# Editing a nanobody against a FeoA-like protein

The target is a ferrous iron transporter FeoA-like domain-containing protein from Bdellovibrionales.

Target sequence: MESVENPDQTLADMPIGAVSQIQKLSGDMELNRRLREIGFYEGAIIKVQGRMPFHGPMVIELDSCSLALRLGEAQQLIVRRCP

Starting nanobody, numbered sequentially along the chain: EVQLVESGGGTVQPGGSLRLSCEVSGTNFSDSDLGWDRQAPGKQRELVATISSDGRIYYADSVKGRFAISRDKDKNTVYLEMNNLKPEDTAVYYCDVIYLDSSLGLLFVSWGQGTQVTVSS

In silico complex, binder last:
Amino acid sequence: MESVENPDQTLADMPIGAVSQIQKLSGDMELNRRLREIGFYEGAIIKVQGRMPFHGPMVIELDSCSLALRLGEAQQLIVRRCP
Amino acid sequence: EVQLVESGGGTVQPGGSLRLSCEVSGTNFSDSDLGWDRQAPGKQRELVATISSDGRIYYADSVKGRFAISRDKDKNTVYLEMNNLKPEDTAVYYCDVIYLDSSLGLLFVSWGQGTQVTVSS
């Protein structure tokens, strides 16, 4: 039986607790460069830890680092939910 | 380096009260957003209360009217007053800070090690 990978989605669409792998940084070049500097690159595994109220930023864990990404920023990260 | 040190946890009977404190260092306290999260065994961490740098306050529905968040900018300390505590409030409580790293231009979140709150008869 052949395994089927989960579809690519934006990080903004991921629920709290979701563990995903970054597939593509599709946003602004300067933002992408800064994100790569702290380990947010293709292949990296991230977890949605939470979301601030009132359409606030998403809290994303990578290793021991937690980043607060605004909704617009999270929409520009393409991820694939891990099984 | 941002550090957060929680205190004030403990064991109380239902209906009791506790006051949690969290001293924050290594960032500009006045410009930071502060909050409290909790995690009960086997459950996901949940947001309990926040106070933004401009003073806007949020509470989870489960704690509204029972918990009060506040801060003292002179002491770099955020507080959570918990009243009318219930067994379902049993959890490890973590304070958090959202702060700007100006060199990277990114917002980061840090948590303390947590303090246990146990509500049991």

All structures and binding effects here are computed predictions, not measurements.

## The CDR2 and CDR3 contacts

Trial 1 applies Tyr58→Phe + Leu104→Met + Leu106→Ala to the starting design, which serves as the template, the best design so far. In the binder's CDR2, Tyr58 rests on the target's Pro53 and Phe54. In CDR3, Leu104 makes a backbone hydrogen bond to the target's Arg34, and Leu106 lies against its Arg34 and Leu67. With these edits, the binder is predicted to bind much less avidly.

Phe58 keeps both partners, but Met104 and Ala106 trade their old contacts for the target's Ile38, which the binder's Phe108 no longer touches. Alanine may be too small to replace leucine, though three simultaneous edits leave the cause open.

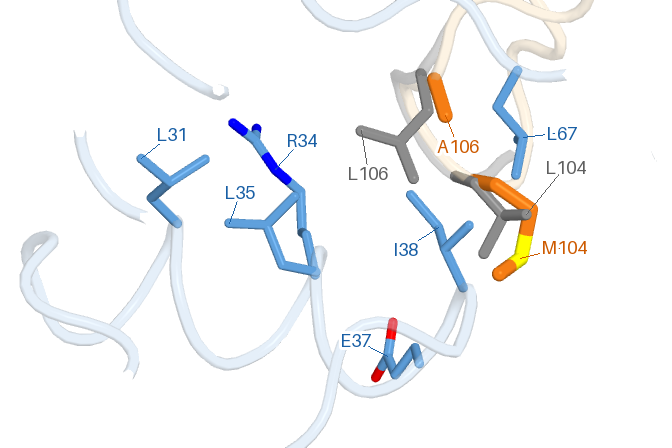
Leu106→Ala and Leu104→Met near the target's Arg34, Ile38 and Leu67, with old side chains gray, new ones orange and target residues blue. These views use one predicted model apiece and draw its polar contacts as dashes; the description keeps to bonds found in a majority of the models.

Trial 2, Tyr58→Leu + Leu106→Met, changes the ring on the target's Pro53 and Phe54 and the leucine on its Arg34 and Leu67. Modelled in complex, the variant is seemingly a weaker binder. Both new residues keep those partners, while the binder's Arg56 loses the target's Phe54 and its Leu104 picks up Ile38. Leucine may cover the target's Pro53–Phe54 loop less well than a flat ring does.

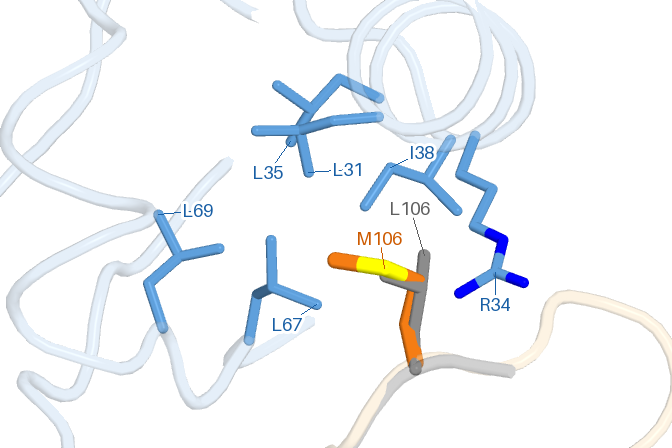
Leu106→Met among the target's Leu31, Arg34, Leu35, Ile38 and Leu67.

Trial 3 is Tyr58→Gln + Ile98→Phe + Phe108→Tyr. Besides the loop-binding tyrosine, it replaces CDR3's Ile98, which touches the target's Met52, and Phe108, which nestles against its Ile38, Cys65 and Leu67. Relative to the template, predicted binding deteriorates sharply. The model finds no reliable placement for the binder, so there are no new contacts to read. A hydroxyl among the nonpolar neighbours of position 108 could be costly, as could losing the ring at 58.

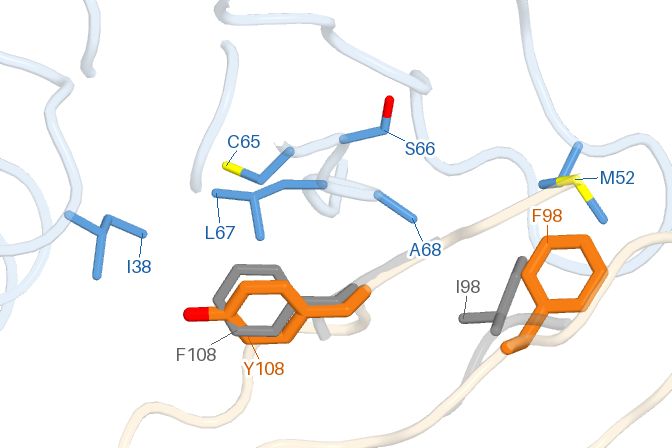
Phe108→Tyr and Ile98→Phe with the target's Ile38, Met52, Cys65 and Leu67.

Trial 4, Leu106→Ile + Phe108→His, alters two binder side chains that share the target's Leu67 and also reach its Arg34 and Ile38, respectively. With this pair, the binder is expected to hold the target far less tightly. Its position on the target becomes uncertain. Histidine is smaller and more polar than phenylalanine, and isoleucine branches closer to the backbone than leucine, so either might spoil the fit.

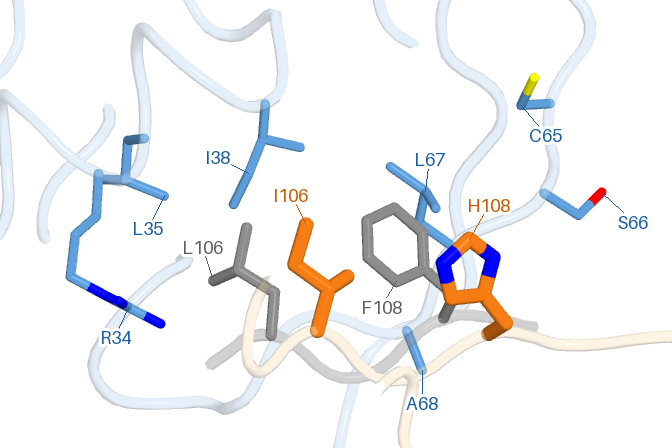
Leu106→Ile and Phe108→His beside the target's Arg34, Ile38, Cys65 and Leu67.

Trial 5 is Tyr58→Arg + Gly105→Leu + Leu106→Arg. The binder's Gly105 only grazes the target's Arg34, while Tyr58 and Leu106 hold the contacts described above. The modelled variant appears to be a much weaker binder, and no dependable complex emerges. Arginine at 106 would bring positive charge to a largely nonpolar spot beside the target's Arg34, one plausible liability among several.

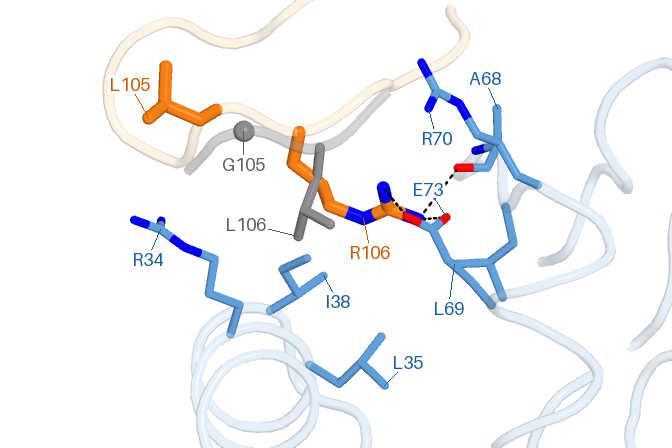
Leu106→Arg and Gly105→Leu with the target's Arg34, Leu35, Ile38 and Arg70.

Trial 6, Tyr58→Trp + Gly105→Tyr + Leu106→Val, revisits the same positions, facing the target's Pro53, Phe54, Arg34 and Leu67. Against the template, computed binding falls steeply. The docking is again too uncertain to interpret. Glycine allows backbone angles that other residues resist, so replacing it may distort CDR3, and valine shortens the reach of 106. The effect of tryptophan cannot be separated from these.

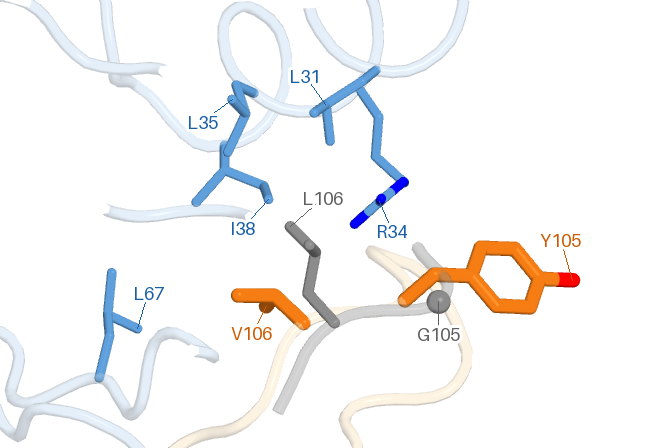
Leu106→Val and Gly105→Tyr near the target's Leu31, Arg34, Ile38 and Leu67.

Trial 7 is Ile98→Phe + Gly105→Glu + Leu106→Glu, replacing the contact with the target's Met52 and two residues beside its Arg34. With these edits, the model suggests far less avid binding and cannot settle on an arrangement. Glutamate could in principle pair with that arginine, but any such gain may be outweighed by burying charge or losing the glycine. The template is still the starting design.

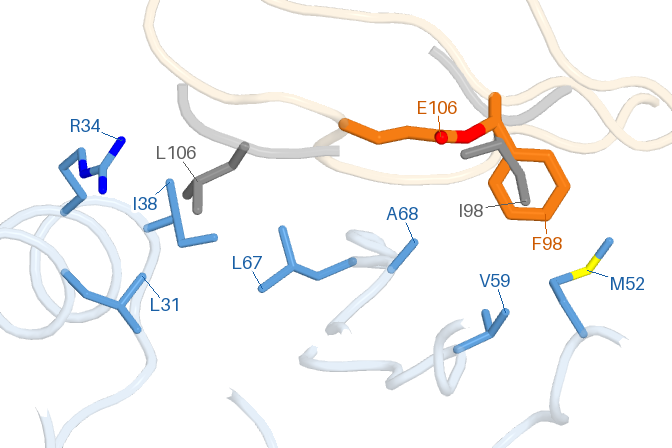
Leu106→Glu and Ile98→Phe overlaid on the template's pose, with the target's Arg34, Ile38, Met52 and Leu67.

Trial 8 makes one CDR2 edit, Arg56→Gln, where the arginine leans on the target's Phe54. In the model, the variant is seemingly no different as a binder. Gln56 has no consistent contact with the target, which suggests that the arginine's contact contributes little. The template keeps Arg56.

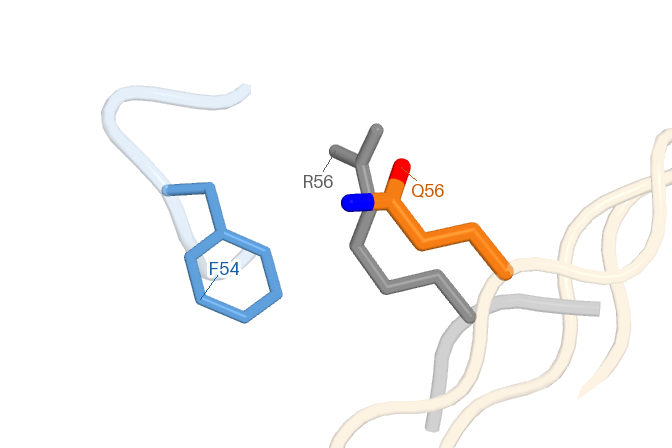
Arg56→Gln next to the target's Phe54.

## CDR3 along the target's strand

Trial 9 is Val109→Phe. The binder's valine touches the target's Val59 and forms a backbone-to-backbone hydrogen bond with its Ser66. Relative to the template, predicted binding improves. Phe109 preserves both interactions and also packs against Ser66, so the longer side chain probably covers more of the target's strand surface. This variant becomes the template.

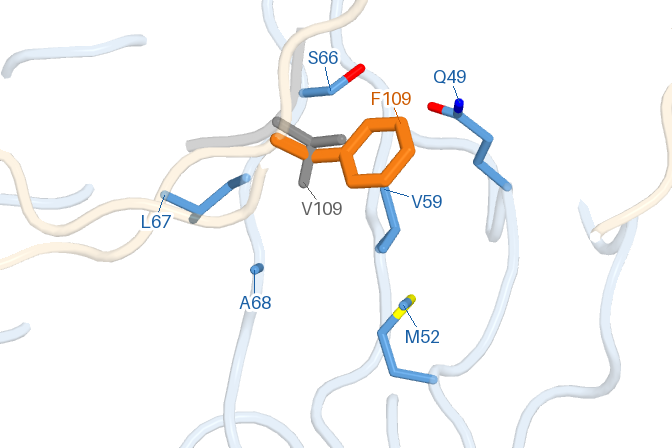
Val109→Phe over the target's Val59 and Ser66.

Trial 10 is Ile98→Phe + Phe109→Met. In the current template, Ile98 touches the target's Met52 and Ala68, and Phe109 covers its Val59 and Ser66. With this pair, the prediction is that the binder may well bind less avidly.

Phe98 adds the target's Val59 to its contacts. Met109 keeps Val59 and the backbone bond but stops packing on Ser66, and the binder's Leu107 loses the target's Arg70. The new ring at 98 may crowd the interface, although neither edit is tested alone.

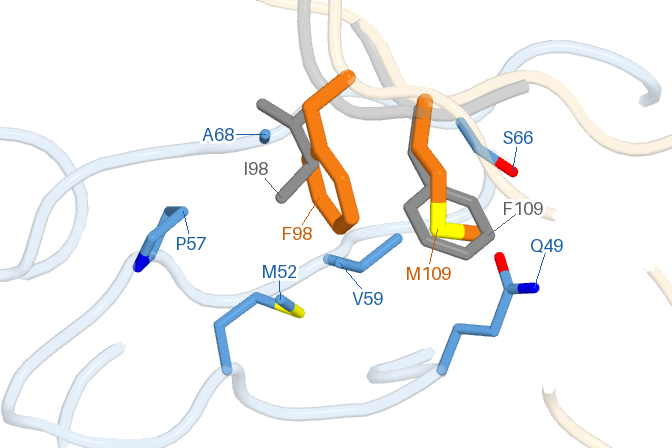
Phe109→Met and Ile98→Phe facing the target's Met52, Val59, Ser66 and Ala68.

Trial 11 is Ser103→Arg + Leu107→Arg + Phe109→Leu. The binder's Ser103 has no stable partner. Leu107 bonds backbone to backbone with the target's Ala68 and packs on Ala68 and Arg70, while Phe109 sits on Val59 and Ser66. The modelled variant seems about as strong a binder as the template.

Arg103 forms a salt bridge with the target's Glu37, but Arg107 puts like charge beside its Arg70, and Leu109 gives up the packing on Ser66. Both backbone bonds survive. Gains and losses may cancel, and none of the edits is kept.

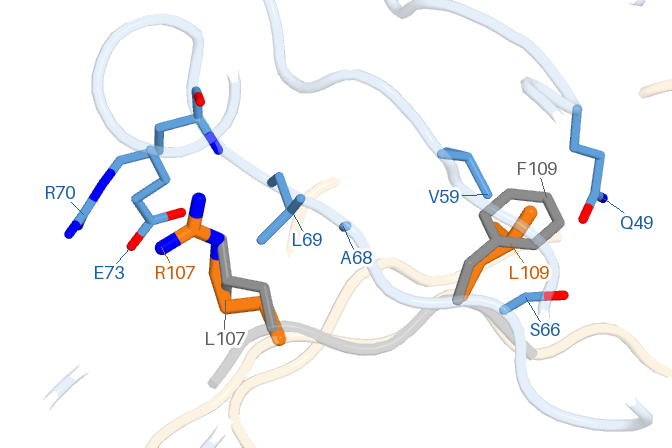
Leu107→Arg and Phe109→Leu with the target's Val59, Ser66, Ala68 and Arg70.

Trial 12 is Leu104→Arg + Leu107→Ser + Phe109→Gln. Leu104 has a backbone hydrogen bond to the target's Arg34, and the other two pair with its strand at Ala68 and Ser66. Compared with the template, computed binding improves, and all three edits are carried forward.

Arg104 only brushes the target's Arg34 and Ile38. Ser107 and Gln109 retain their backbone bonds with less side-chain packing, though Gln109 still touches Val59. The binder's Phe108 gains the target's Ser66, and Leu106 loses Leu35. These contacts do not explain the gain, but they suggest that strand pairing here can do without hydrophobic side chains at 107 and 109.

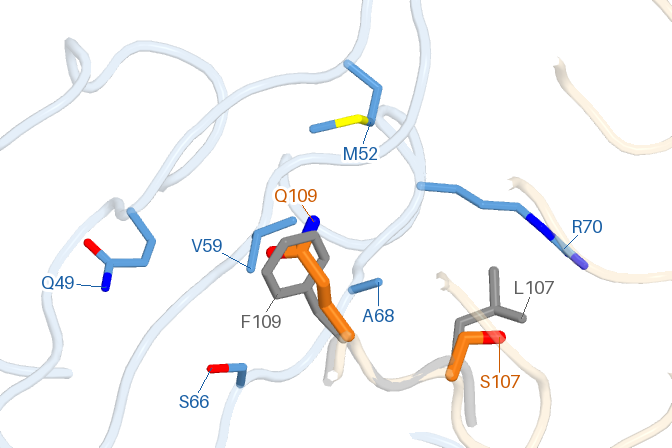
Phe109→Gln and Leu107→Ser along the target's Val59, Ser66, Ala68 and Arg70.

Trial 13, Gln109→Val, restores the starting residue where glutamine touches the target's Val59 and bonds to the backbone of Ser66. With valine, the binder is expected to bind less avidly. Val109 makes the same contacts, while the binder's Trp111 gains the target's Val59 and Phe108 loses Ser66. Both phenylalanine and glutamine now outperform valine in direct comparisons, so length or lack of branching near the backbone may matter more than hydrophobicity. Gln109 stays.

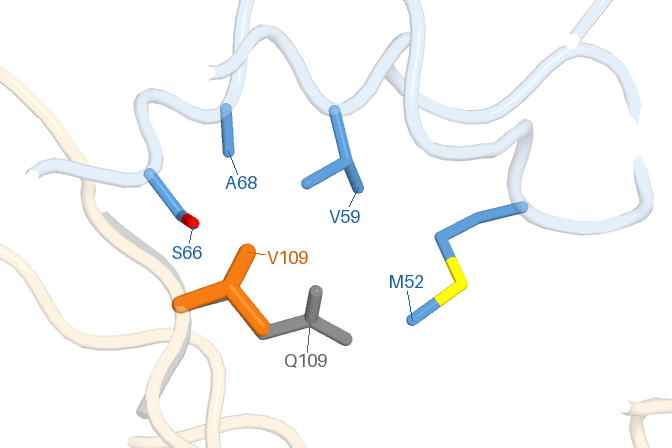
Gln109→Val beside the target's Val59 and Ser66.

## The Pro53–Phe54 loop and the CDR3 side chains

Trial 14, Tyr58→Val, changes only the binder's ring on the target's Pro53 and Phe54. The variant, as modelled, is seemingly a weaker binder. Valine still touches both residues, and the binder's Phe108 loses the target's Ser66. A small aliphatic group probably offers the loop less surface than an aromatic face, which stacks well on proline and phenylalanine. This agrees with the leucine variant in trial 2.

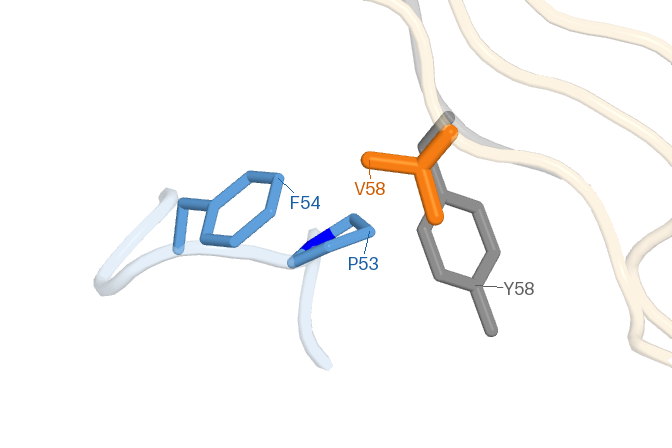
Tyr58→Val against the target's Pro53 and Phe54.

Trial 15 is Ser52→Thr + Tyr58→Trp, both in CDR2. The binder's Ser52 makes no lasting contact, and Tyr58 lies on the target's Pro53 and Phe54. Relative to the template, predicted binding strengthens, and this variant takes its place.

Trp58 holds both loop residues, and Thr52 lightly touches Phe54. The binder's Leu47, Thr50 and Leu106 gain the target's Met52, Pro53 and Leu35, respectively, while Phe108 loses Ser66. The broader ring may seat the loop better, but the credit belongs to the pair. Trp58 also appears in trial 6, which suggests that the CDR3 edits drive that loss.

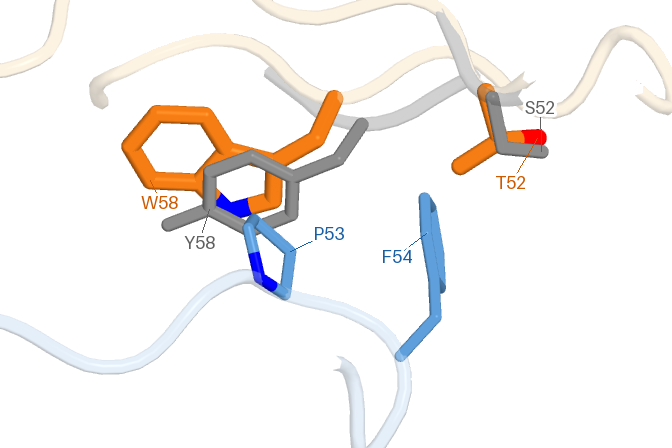
Tyr58→Trp and Ser52→Thr with the target's Pro53 and Phe54.

Trial 16 is Trp58→Ile + Ile98→Met + Phe108→Leu. The old residues cover the target's Pro53–Phe54 loop, its Met52, and its Ile38–Cys65–Leu67 patch, in that order. With these edits, the binder is predicted to bind far less avidly, and no trustworthy complex is found. All three replacements are nonpolar, so hydrophobicity alone seems insufficient. Removing two aromatic rings probably costs too much surface and shape complementarity.

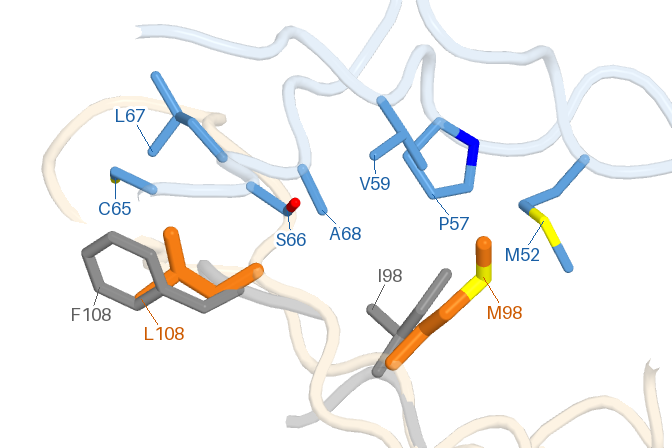
Phe108→Leu and Ile98→Met overlaid on the template's pose, with the target's Met52, Cys65 and Leu67.

Trial 17 is Thr50→Leu + Trp58→Tyr + Leu106→Met. The binder's Thr50 touches the target's Pro53, Trp58 touches Pro53 and Phe54, and Leu106 touches Arg34, Leu35, Ile38 and Leu67. The modelled variant appears to bind about as well as the template, which is retained.

Leu50 and Tyr58 keep the loop contacts, though the binder's Leu47 loses the target's Met52. Met106 holds Arg34 and Leu67 and exchanges Leu35 and Ile38 for Leu31. Methionine thus seems tolerable in this combination, which points to Leu58 as the likelier problem in trial 2.

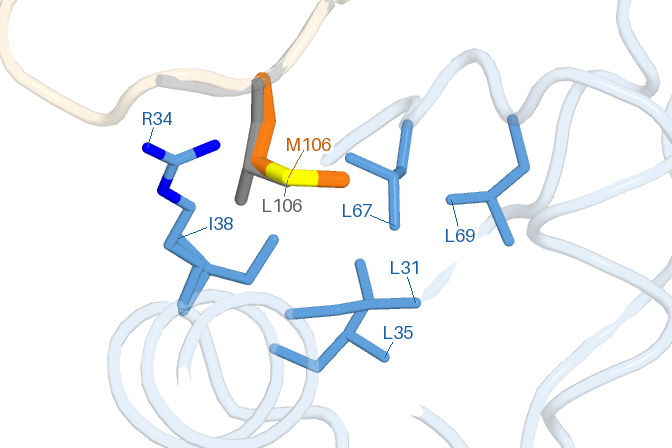
Leu106→Met with the target's Leu31, Arg34, Leu35, Ile38 and Leu67.

## The resulting design and the target's preferences

The best design comes from trial 15 and carries Ser52→Thr + Tyr58→Trp + Leu104→Arg + Leu107→Ser + Val109→Gln. It is predicted to bind far better than the starting nanobody, with a confidently modelled interface.

Final sequence: EVQLVESGGGTVQPGGSLRLSCEVSGTNFSDSDLGWDRQAPGKQRELVATITSDGRIWYADSVKGRFAISRDKDKNTVYLEMNNLKPEDTAVYYCDVIYLDSSRGLSFQSWGQGTQVTVSS

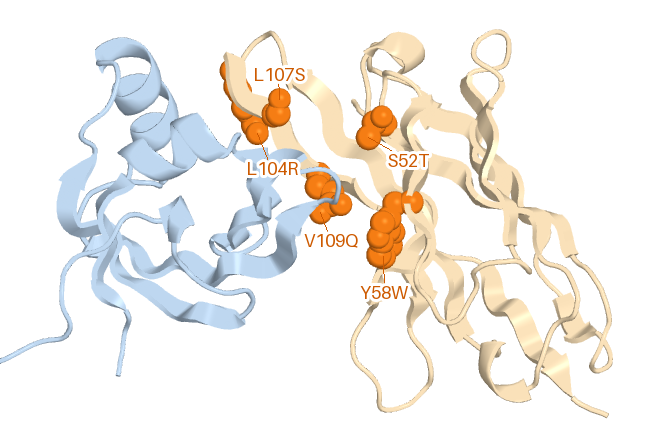
The whole final complex, with the target pale blue, the binder pale orange and side chains that differ from the start as orange spheres.

At the target's Pro53–Phe54 loop, the predictions favor an aromatic residue at binder position 58, tryptophan or tyrosine, supported by Leu47 and Thr50. Arg56 appears dispensable, while Ile98 supplies a nonpolar contact with the target's nearby Met52.

At the patch formed by the target's Arg34, Leu35, Ile38, Cys65 and Leu67, they favor leucine or perhaps methionine at binder position 106 and phenylalanine at 108. Beside them sits Gly105, whose backbone bonds to the target's Arg34 in the final model. Along the target's strand, they favor backbone hydrogen bonds from binder positions 107 and 109 to Ala68 and Ser66. Serine serves at 107, and glutamine or phenylalanine is preferred to valine at 109.

The predictions argue against a small aliphatic residue at 58, and against short or charged residues at 106. Every variant that replaces Ile98, Gly105 or Phe108 is also predicted to bind worse. The edits at 98, 105, 106 and 108 always come with others, so those cautions are less certain than the preferences at 58 and 109.